The target is a bacterial DUF4442 domain-containing protein.

Target sequence: MASELNPEHIAYIQKNFTNSVKFRMAMFNMLPMGWLSGMKVTELNDQQCSVTVPYKRWNKNPFRSTFWAVLGMAAEMSSGALLVMYTHKQKPSVAMLVADCKGEFHKKATDVTTFTCKDAAKIKAAILETMETGEGVLIPCQMEGHNQAGELVAKFSFTWSVKARSK

Starting minibinder sequence: SMTMKEVFDQLYQALWDNADASKATQLAIVRKYAKKIKAIAAGPQTEEDKRYLGKATLFIAGFLEDHLGISVEDFEAN

Here is the predicted structure of the unmutated complex.
């Protein structure tokens, strides 16, 4: 009964985040570092989120590969977009922060890297849990980044801490 | 006369309203407002005008390169 989210708000985020113009414009105001990187949300649904980040001058380290923090930012967004999708305009509001992260680097990132987080169901369940209980919930999320040839370049994990706010 | 902030806000709103339009339409919007920005920049500027000139320049460059796939050099040559 009280364990459902308004699907219109979910669909709104899915539509606007996957619109390249609207996402870029939102990033310019809300996360300028994300805007500068040229990252994009290419898929956002009830199963997963995919985020790309290009290989370009502003994203490179001195060793002709994508700077690890740029990879990490794109990886974080693949889980962060899922969190926004399930919390935007829902009641009560939900506070969210990254509690920890880990990165593993397997290959130089020298073209577009695509990070995919497949933890949508886990995230939704955690959001519903904190909305019902009012208690903080930790959500360990994982994502893999692949280059254009499909090779694994990096793995990240981000543990999100979420807590529904008092009314 | 129009301030740099007002021109930037109009550019922002025009692109938002045309987010689903063709890339050709979006490029035409960018060209229209780039001309207005240049005109304001050619005259006297307040400190706020200078801040918004920087903001608008970065916004346009990123929109051209990361969304439209057009280099700033090619944009200025045409």
């Amino acid at each position: 009964m009280a364990s459902e989210l308004n699907p219109e708000h979910i669909a709104y985020i899915q539509k606007n985040f996957t619109n390249s113009v609207k996402f870029r414009m939102a990033m310019f105001n809300m996360l300028p570092m994300g805007w500068l990187s040229g990252m994009k949300v290419t898929e956002l649904n009830d199963q997963q989120c995919s985020v790309t980040v290009p290989y370009k001058r502003w994203n490179k380290n001195p060793f002709r590969s994508t700077f690890w923090a740029v990879l990490g930012m794109a990886a974080e967004m693949s889980s962060g977009a899922l969190l926004v999708m399930y919390t935007h305009k829902q009641k009560p509001s939900v506070a969210m922060l990254v509690a920890d992260c880990k990165g593993e680097f397997h290959k130089k990132a020298t073209d577009v890297t695509t990070f995919t987080c497949k933890d949508a169901a886990k995230i939704k369940a955690a959001i519903l849990e904190t909305m019902e209980t009012g208690e903080g919930v930790l959500i360990p999320c994982q994502m893999e980044g692949h280059n254009q040839a499909g090779e694994l370049v990096a793995k990240f994990s981000f543990t999100w801490s979420v807590k529904a706010r008092s009314k | 006369s129009m301030t740099m902030k007002e021109v930037f806000d109009q550019l922002y709103q025009a692109l938002w309203d045309n987010a689903d339009a063709s890339k050709a339409t979006q490029l035409a919007i960018v060209r229209k407002y780039a001309k207005k920005i240049k005109a304001i920049a050619a005259g006297p500027q307040t400190e706020e005008d200078k801040r918004y000139l920087g903001k608008a320049t970065l916004f346009i460059a990123g929109f051209l390169e990361d969304h439209l796939g057009i280099s700033v050099e090619d944009f200025e040559a045409n």

All structures and effects on binding here are a prediction model's presumably reasonable guesses, and none has been measured.

## Variant 1: Gln26 to Leu

Gln26, in the binder's second helix, only grazes target Val21. If it is mutated to Leu, the binder is predicted to bind better.

Leu26 makes no lasting target contact, so the benefit is probably indirect, perhaps through helix packing. Binder Leu58 now lies against target Phe28 and Trp35, and binder Tyr12 trades its contact with target Asn29 for a hydrogen bond to the Ala26 backbone. This becomes the running best.

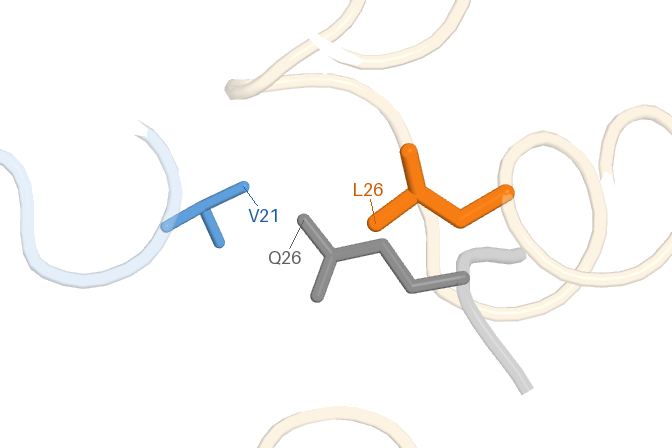
Gln26 to Leu beside target Val21, with the old side chain gray, the new one orange and the target residue blue. In every panel, a dashed line is a polar contact in that particular model; a bond that most other predictions lack is treated as absent in the text.

## Variant 2: Val7 to Ala

Val7, in the binder's first helix, has no regular contact with the target. Following its mutation to Ala, the modelled complex is about equally stable. Ala7 also stays off the interface, which probably explains the indifference. Val7 is kept.

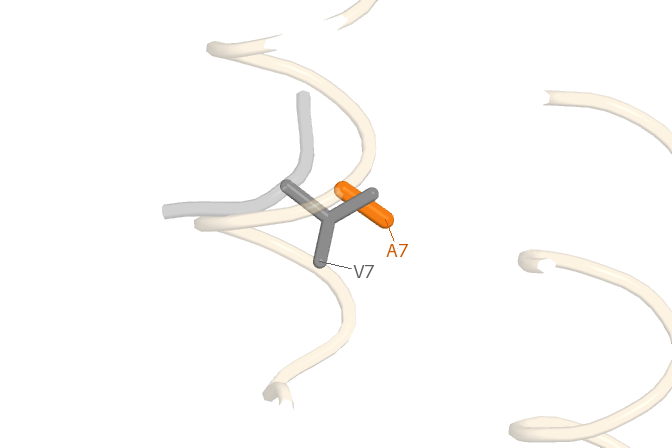
Val7 to Ala, with no target residue near enough to show.

## Variant 3: Ala19 to Thr

Binder Ala19 sits in a loop, against target Val21 and Lys22. If I had to sum up the predicted effect of Thr here in a word, it'd be neutral. Thr touches the same residues, though binder Asp20 loses its hydrogen bond to target Asn19. A little extra bulk seems tolerable, but Ala19 stays.

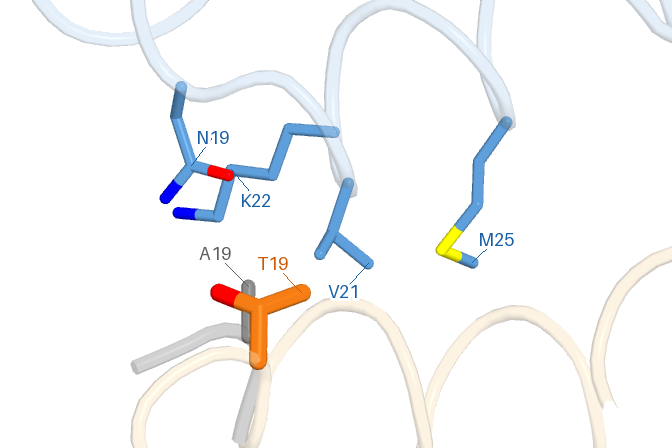
Ala19 to Thr among target Asn19, Val21, Lys22 and Met25.

## Variant 4: Phe59 to Ile

Phe59, in the binder's third helix, rests on target Met25 and Phe28. Assuming the binder acquires Ile here, the complex is expected to be much less stable. Ile still reaches both residues, but a branched aliphatic group probably fits them less closely than a flat ring. Binder Tyr12 also loses its bond to target Ala26.

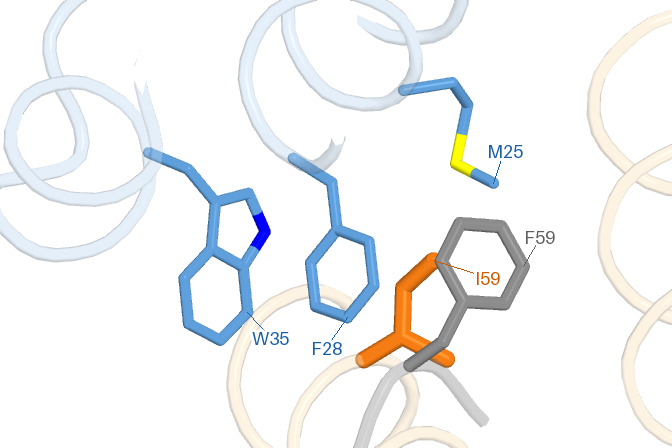
Phe59 to Ile with target Met25, Phe28 and Trp35.

## Variant 5: Phe8 to Met

Binder Phe8 meets target Phe28 from the first helix. The binder bearing Met here is predicted to stick far worse than the running best. Met keeps that contact, so I suspect it is the pairing of two aromatic rings that matters. The bond from binder Tyr12 to target Ala26 disappears again.

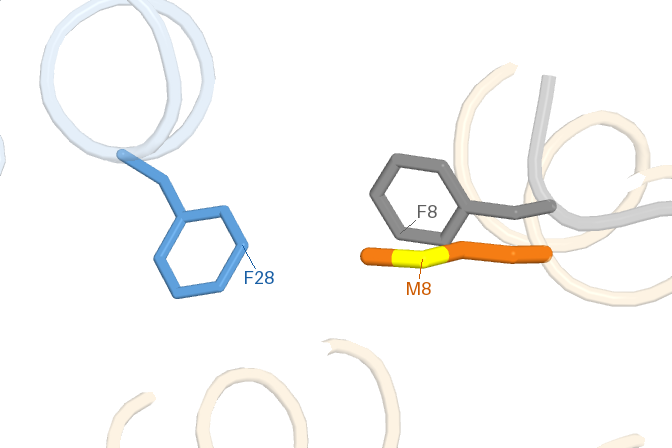
Phe8 to Met next to target Phe28.

## Variant 6: Tyr12 to Met

Tyr12, in the binder's first helix, leans on target Met25 and hydrogen-bonds to the backbone of Met25 and Ala26. If it becomes Met, predicted binding is weaker. The new side chain still touches target Met25, but it has no hydroxyl and both bonds go, which is the likely cost. Binder Leu15 also comes away from target Met25.

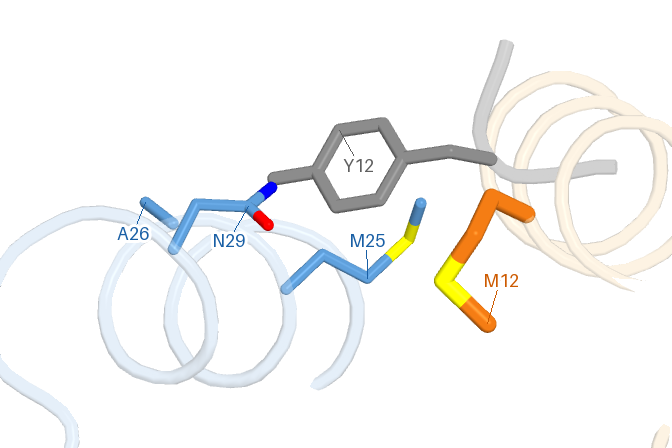
Tyr12 to Met with target Met25, Ala26 and Asn29.

## Variant 7: Phe59 to Tyr and Asp66 to Gln

In the binder's third helix, Phe59 covers target Met25 and Phe28, while binder Asp66 forms a salt bridge with target Arg24. Following their mutation to Tyr and Gln, the computed complex is far less stable.

Tyr59 keeps target Phe28 but loses Met25, and Gln66 exchanges the salt bridge for a hydrogen bond to the backbone of target Trp35. Either a hydroxyl in a greasy patch or the missing charge could be responsible.

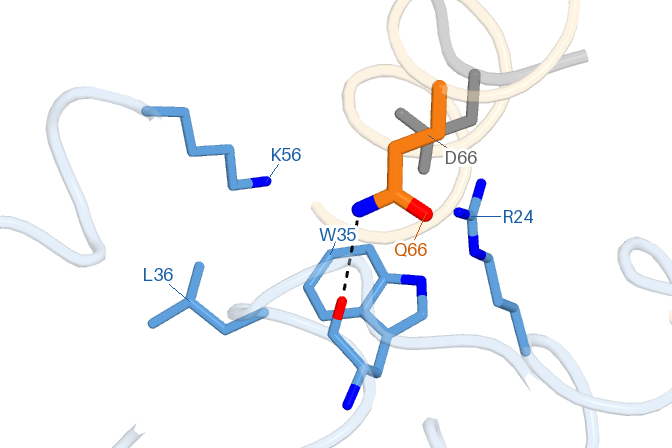
Asp66 to Gln with target Arg24, Trp35, Leu36 and Lys56.

## Variant 8: Tyr12 to Thr and Leu58 to Phe

Binder Tyr12 bonds to the target backbone, and binder Leu58, in the third helix, contacts target Phe28 and Trp35. My short summary of the prediction for Thr and Phe together is much worse.

Thr12 touches target Met25 without the backbone bonds, while Phe58 keeps both of leucine's partners. I suspect Thr is too short, though the larger ring may contribute.

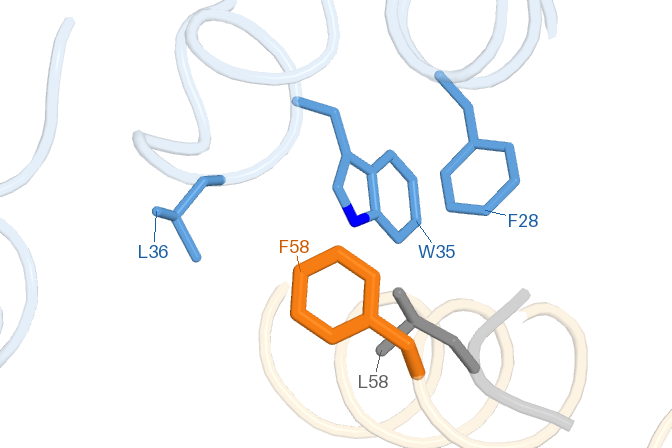
Leu58 to Phe with target Phe28, Trp35 and Leu36.

## Variant 9: Ala19 to Gln

Back in the binder's loop, Ala19 presents its methyl group to target Val21 and Lys22. Assuming it becomes Gln, the modelled complex will be much less stable.

Gln keeps both contacts, reaches target Asn19 and hydrogen-bonds to target Lys22, so its own contacts don't explain the result. Its bulk may shift the docking, since binder Tyr12 loses target Ala26 and binder Leu58 loses target Trp35.

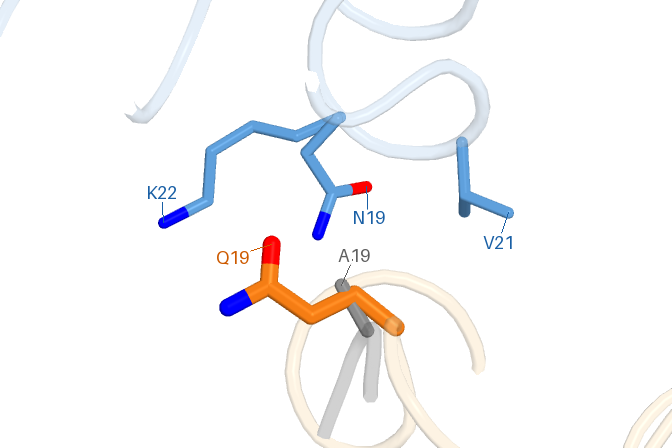
Ala19 to Gln beside target Asn19, Val21 and Lys22.

## Variant 10: Glu65 to Asp

Glu65, in the binder's third helix, has no consistent partner on the target. The binder bearing Asp here is expected to stick about as well as the running best. Asp preserves the charge and likewise finds no partner, so the target presumably sees little difference. Glu65 is retained.

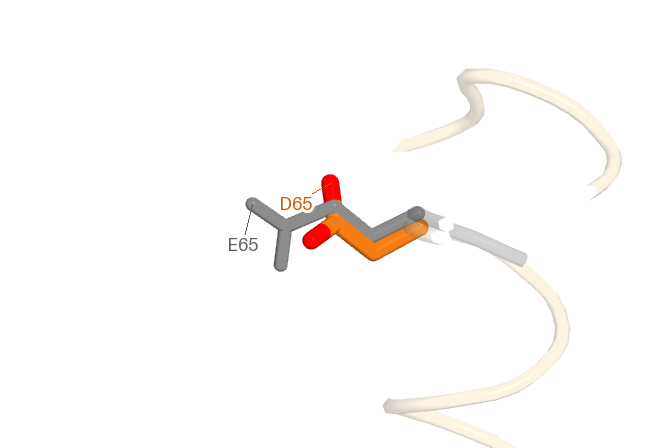
Glu65 to Asp, with no target residue within drawing range.

## Variant 11: Phe8 to Leu and His67 to Trp

Binder Phe8 touches target Phe28, and binder His67, in the third helix, lies against target Val21 and Arg24. If Leu and Trp replace them, predicted binding is far weaker.

Leu8 makes no lasting contact, and binder Leu58 also loses target Phe28. Trp67 sits on target Ser20 and Val21, leaving Arg24. Uncovering Phe28 is a plausible cause, but the two mutations can't be separated.

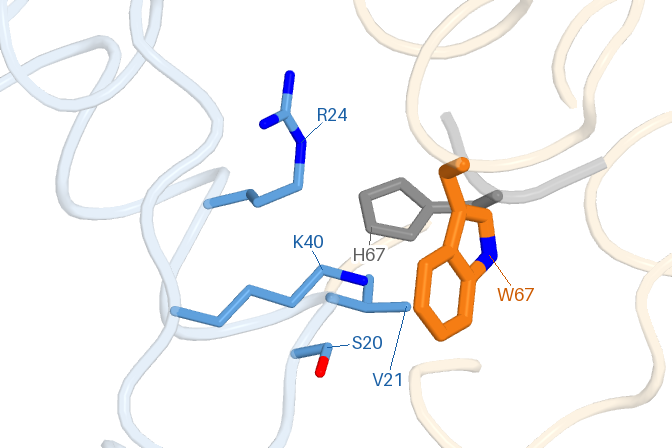
His67 to Trp with target Ser20, Val21, Arg24 and Lys40.

## Variant 12: Leu58 to Ile and Phe59 to Tyr

These binder neighbours share target Phe28, with Leu58 also touching target Trp35 and Phe59 touching target Met25. Following both mutations, the predicted complex is much less stable.

Ile58 holds only Trp35, while Tyr59 contacts Phe28 and Trp35. Both variants containing Tyr59 lose its contact with Met25, suggesting that the hydroxyl displaces the ring, although neither tests it alone.

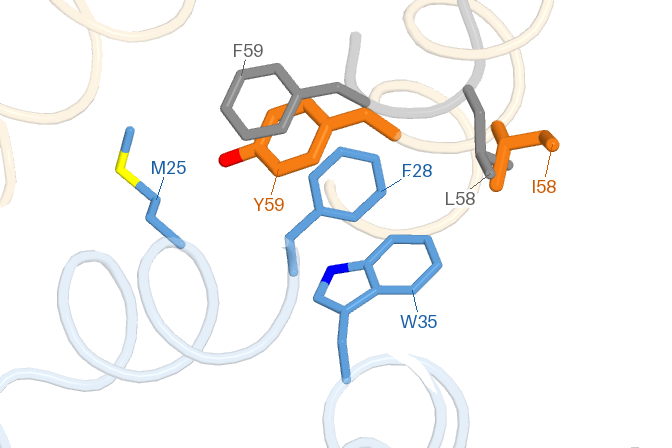
Leu58 to Ile and Phe59 to Tyr with target Met25, Phe28 and Trp35.

## Variant 13: Glu65 to Arg

This mutation reverses the charge of binder Glu65, which makes no sustained target contact. In a word, the predicted result is better.

Arg65 finds no steady partner either, so the contacts don't explain the gain. Longer-range electrostatics or an effect on the binder's own helix is possible. Arg65 joins Leu26 in the running best.

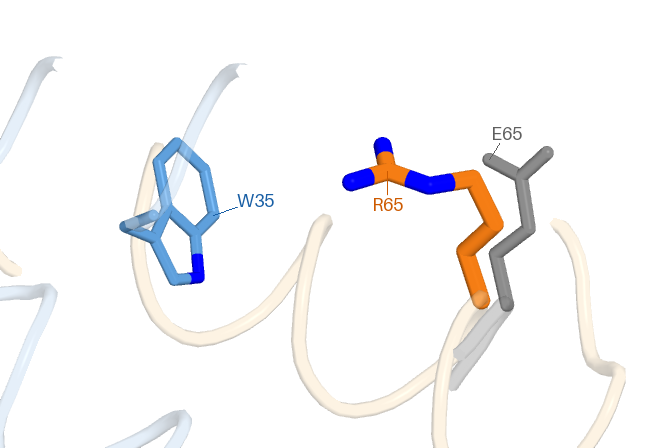
Glu65 to Arg near target Trp35.

## Variant 14: Gly62 to Ile

Gly62, in the binder's third helix, just brushes target Trp35. Assuming the binder acquires Ile here, the complex is predicted to be far less stable.

Ile62 reaches target Phe28 and Trp35, but binder Phe8 loses the former and binder Leu58 the latter. The added side chain probably acts as a wedge where glycine allows a close approach.

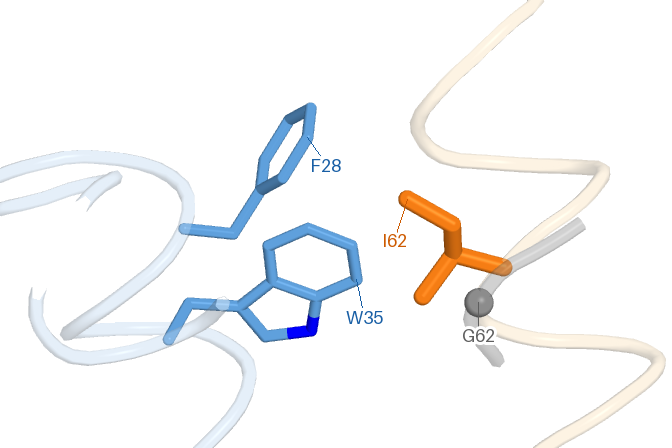
Gly62 to Ile with target Phe28 and Trp35.

## Variant 15: Tyr12 to Leu

Binder Tyr12 still rests on target Met25 and bonds to the backbone there and at Ala26. The binder bearing Leu instead is computed to stick far worse than the running best.

Leu retains only the packing, and binder Lys55 loses a hydrogen bond to target Asn29. Hydrophobic contact alone seems insufficient here.

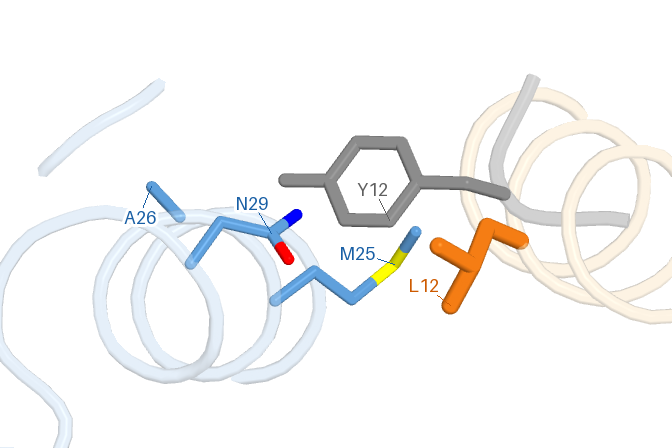
Tyr12 to Leu with target Met25, Ala26 and Asn29.

## Variant 16: Lys5 to Arg and Phe8 to Tyr

In the binder's first helix, Lys5 has no regular target contact, while Phe8 meets target Phe28. If both mutations are made, the binder is expected to bind better.

Arg5 stays off the interface. Tyr8 preserves the ring contact and adds packing and a hydrogen bond with target Asn29, which binder Tyr12 now touches too. That makes Tyr8 the likelier contributor, though it is not tested alone. Both mutations are carried forward.

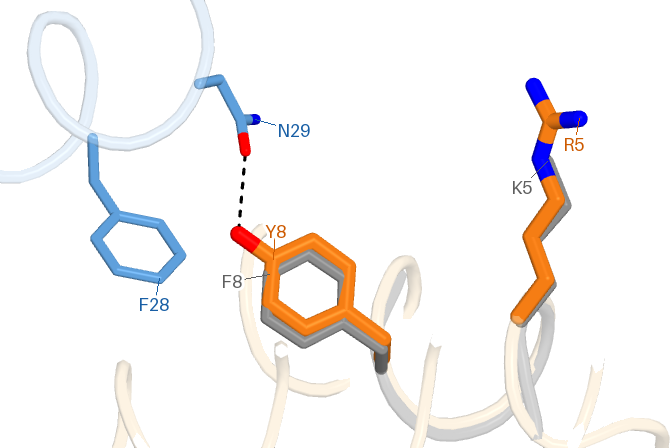
Lys5 to Arg and Phe8 to Tyr, shown with target Phe28 and Asn29.

## Variant 17: Tyr12 to Arg

Binder Tyr12 now contacts target Met25 and Asn29 while bonding to the Met25 and Ala26 backbone. Following its mutation to Arg, the modelled complex is less stable.

Arg keeps the packing and bond at Met25 but misses Ala26 and Asn29. Binder Tyr8 also leaves target Phe28, and binder Phe63 leaves target Met25. A flexible donor apparently replaces only part of what the rigid phenol provides.

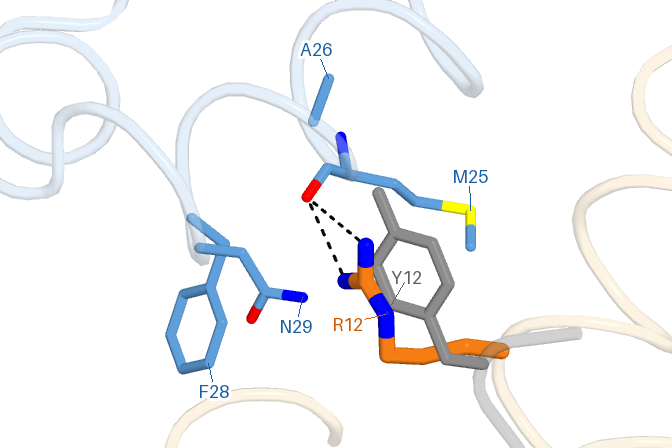
Tyr12 to Arg with target Met25, Ala26, Phe28 and Asn29.

## Variant 18: Tyr12 to Met

Met replaces binder Tyr12 again, now in a design where the tyrosine touches target Asn29 as well as Met25 and Ala26. Put briefly, the prediction is much worse.

Met12 touches only target Met25, without the backbone bonds, and binder Phe63 loses that same residue. The penalty is larger than in variant 6, perhaps because tyrosine now has more contacts to give up.

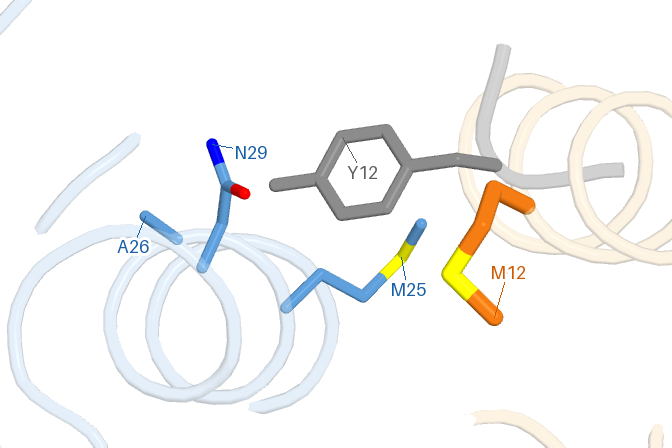
Tyr12 to Met beside target Met25, Ala26 and Asn29.

## The final design

The best design overall is variant 16, carrying Lys5 to Arg, Phe8 to Tyr, Gln26 to Leu and Glu65 to Arg. It is predicted to bind far better than the starting design, and its interface is modelled with confidence.

Final sequence: SMTMREVYDQLYQALWDNADASKATLLAIVRKYAKKIKAIAAGPQTEEDKRYLGKATLFIAGFLRDHLGISVEDFEAN

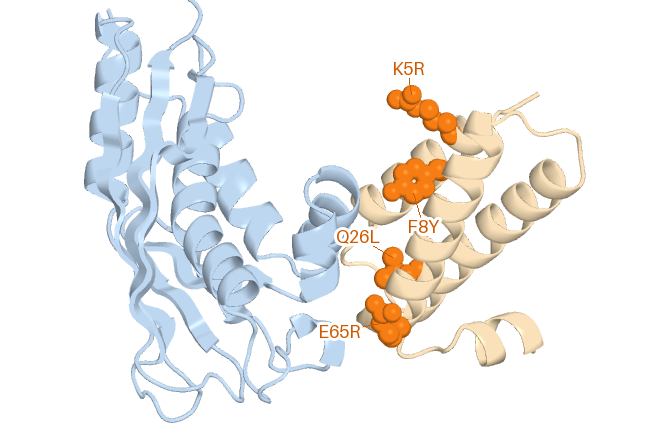
The whole final complex, with the target pale blue, the binder pale orange and the side chains that differ from the start as orange spheres.

## What this target wants

The predictions favor close hydrophobic coverage of target Val21, Met25, Phe28 and Trp35, with hydrogen bonds alongside. On the binder, that means an aromatic ring at position 8, where Tyr can also bond to target Asn29; Tyr at 12, to combine packing with backbone hydrogen bonds; and Phe at 59, to span target Met25 and Phe28. Binder Leu15, Trp16, Lys55, Leu58, Phe63 and His67 complete the packing, while binder Asp20 and Asp66 pair with target Asn19 and Arg24, respectively. None of these supporting residues is varied alone, so their requirements are less certain.

The predictions also favor a small residue at binder position 19 and Gly over Ile at 62. Binder Leu26 and Arg65 improve predicted binding without steady contacts, even though Arg65 ends up near the like charge of target Arg24.

The things to avoid, by these predictions, are nonaromatic replacements at binder positions 8, 12 and 59, probably a hydroxyl at 59, and bulk at 19 or 62. New contacts alone are a poor guide: a salt bridge from binder Asp66 to target Lys56 appears repeatedly in variants whose predicted binding is weaker.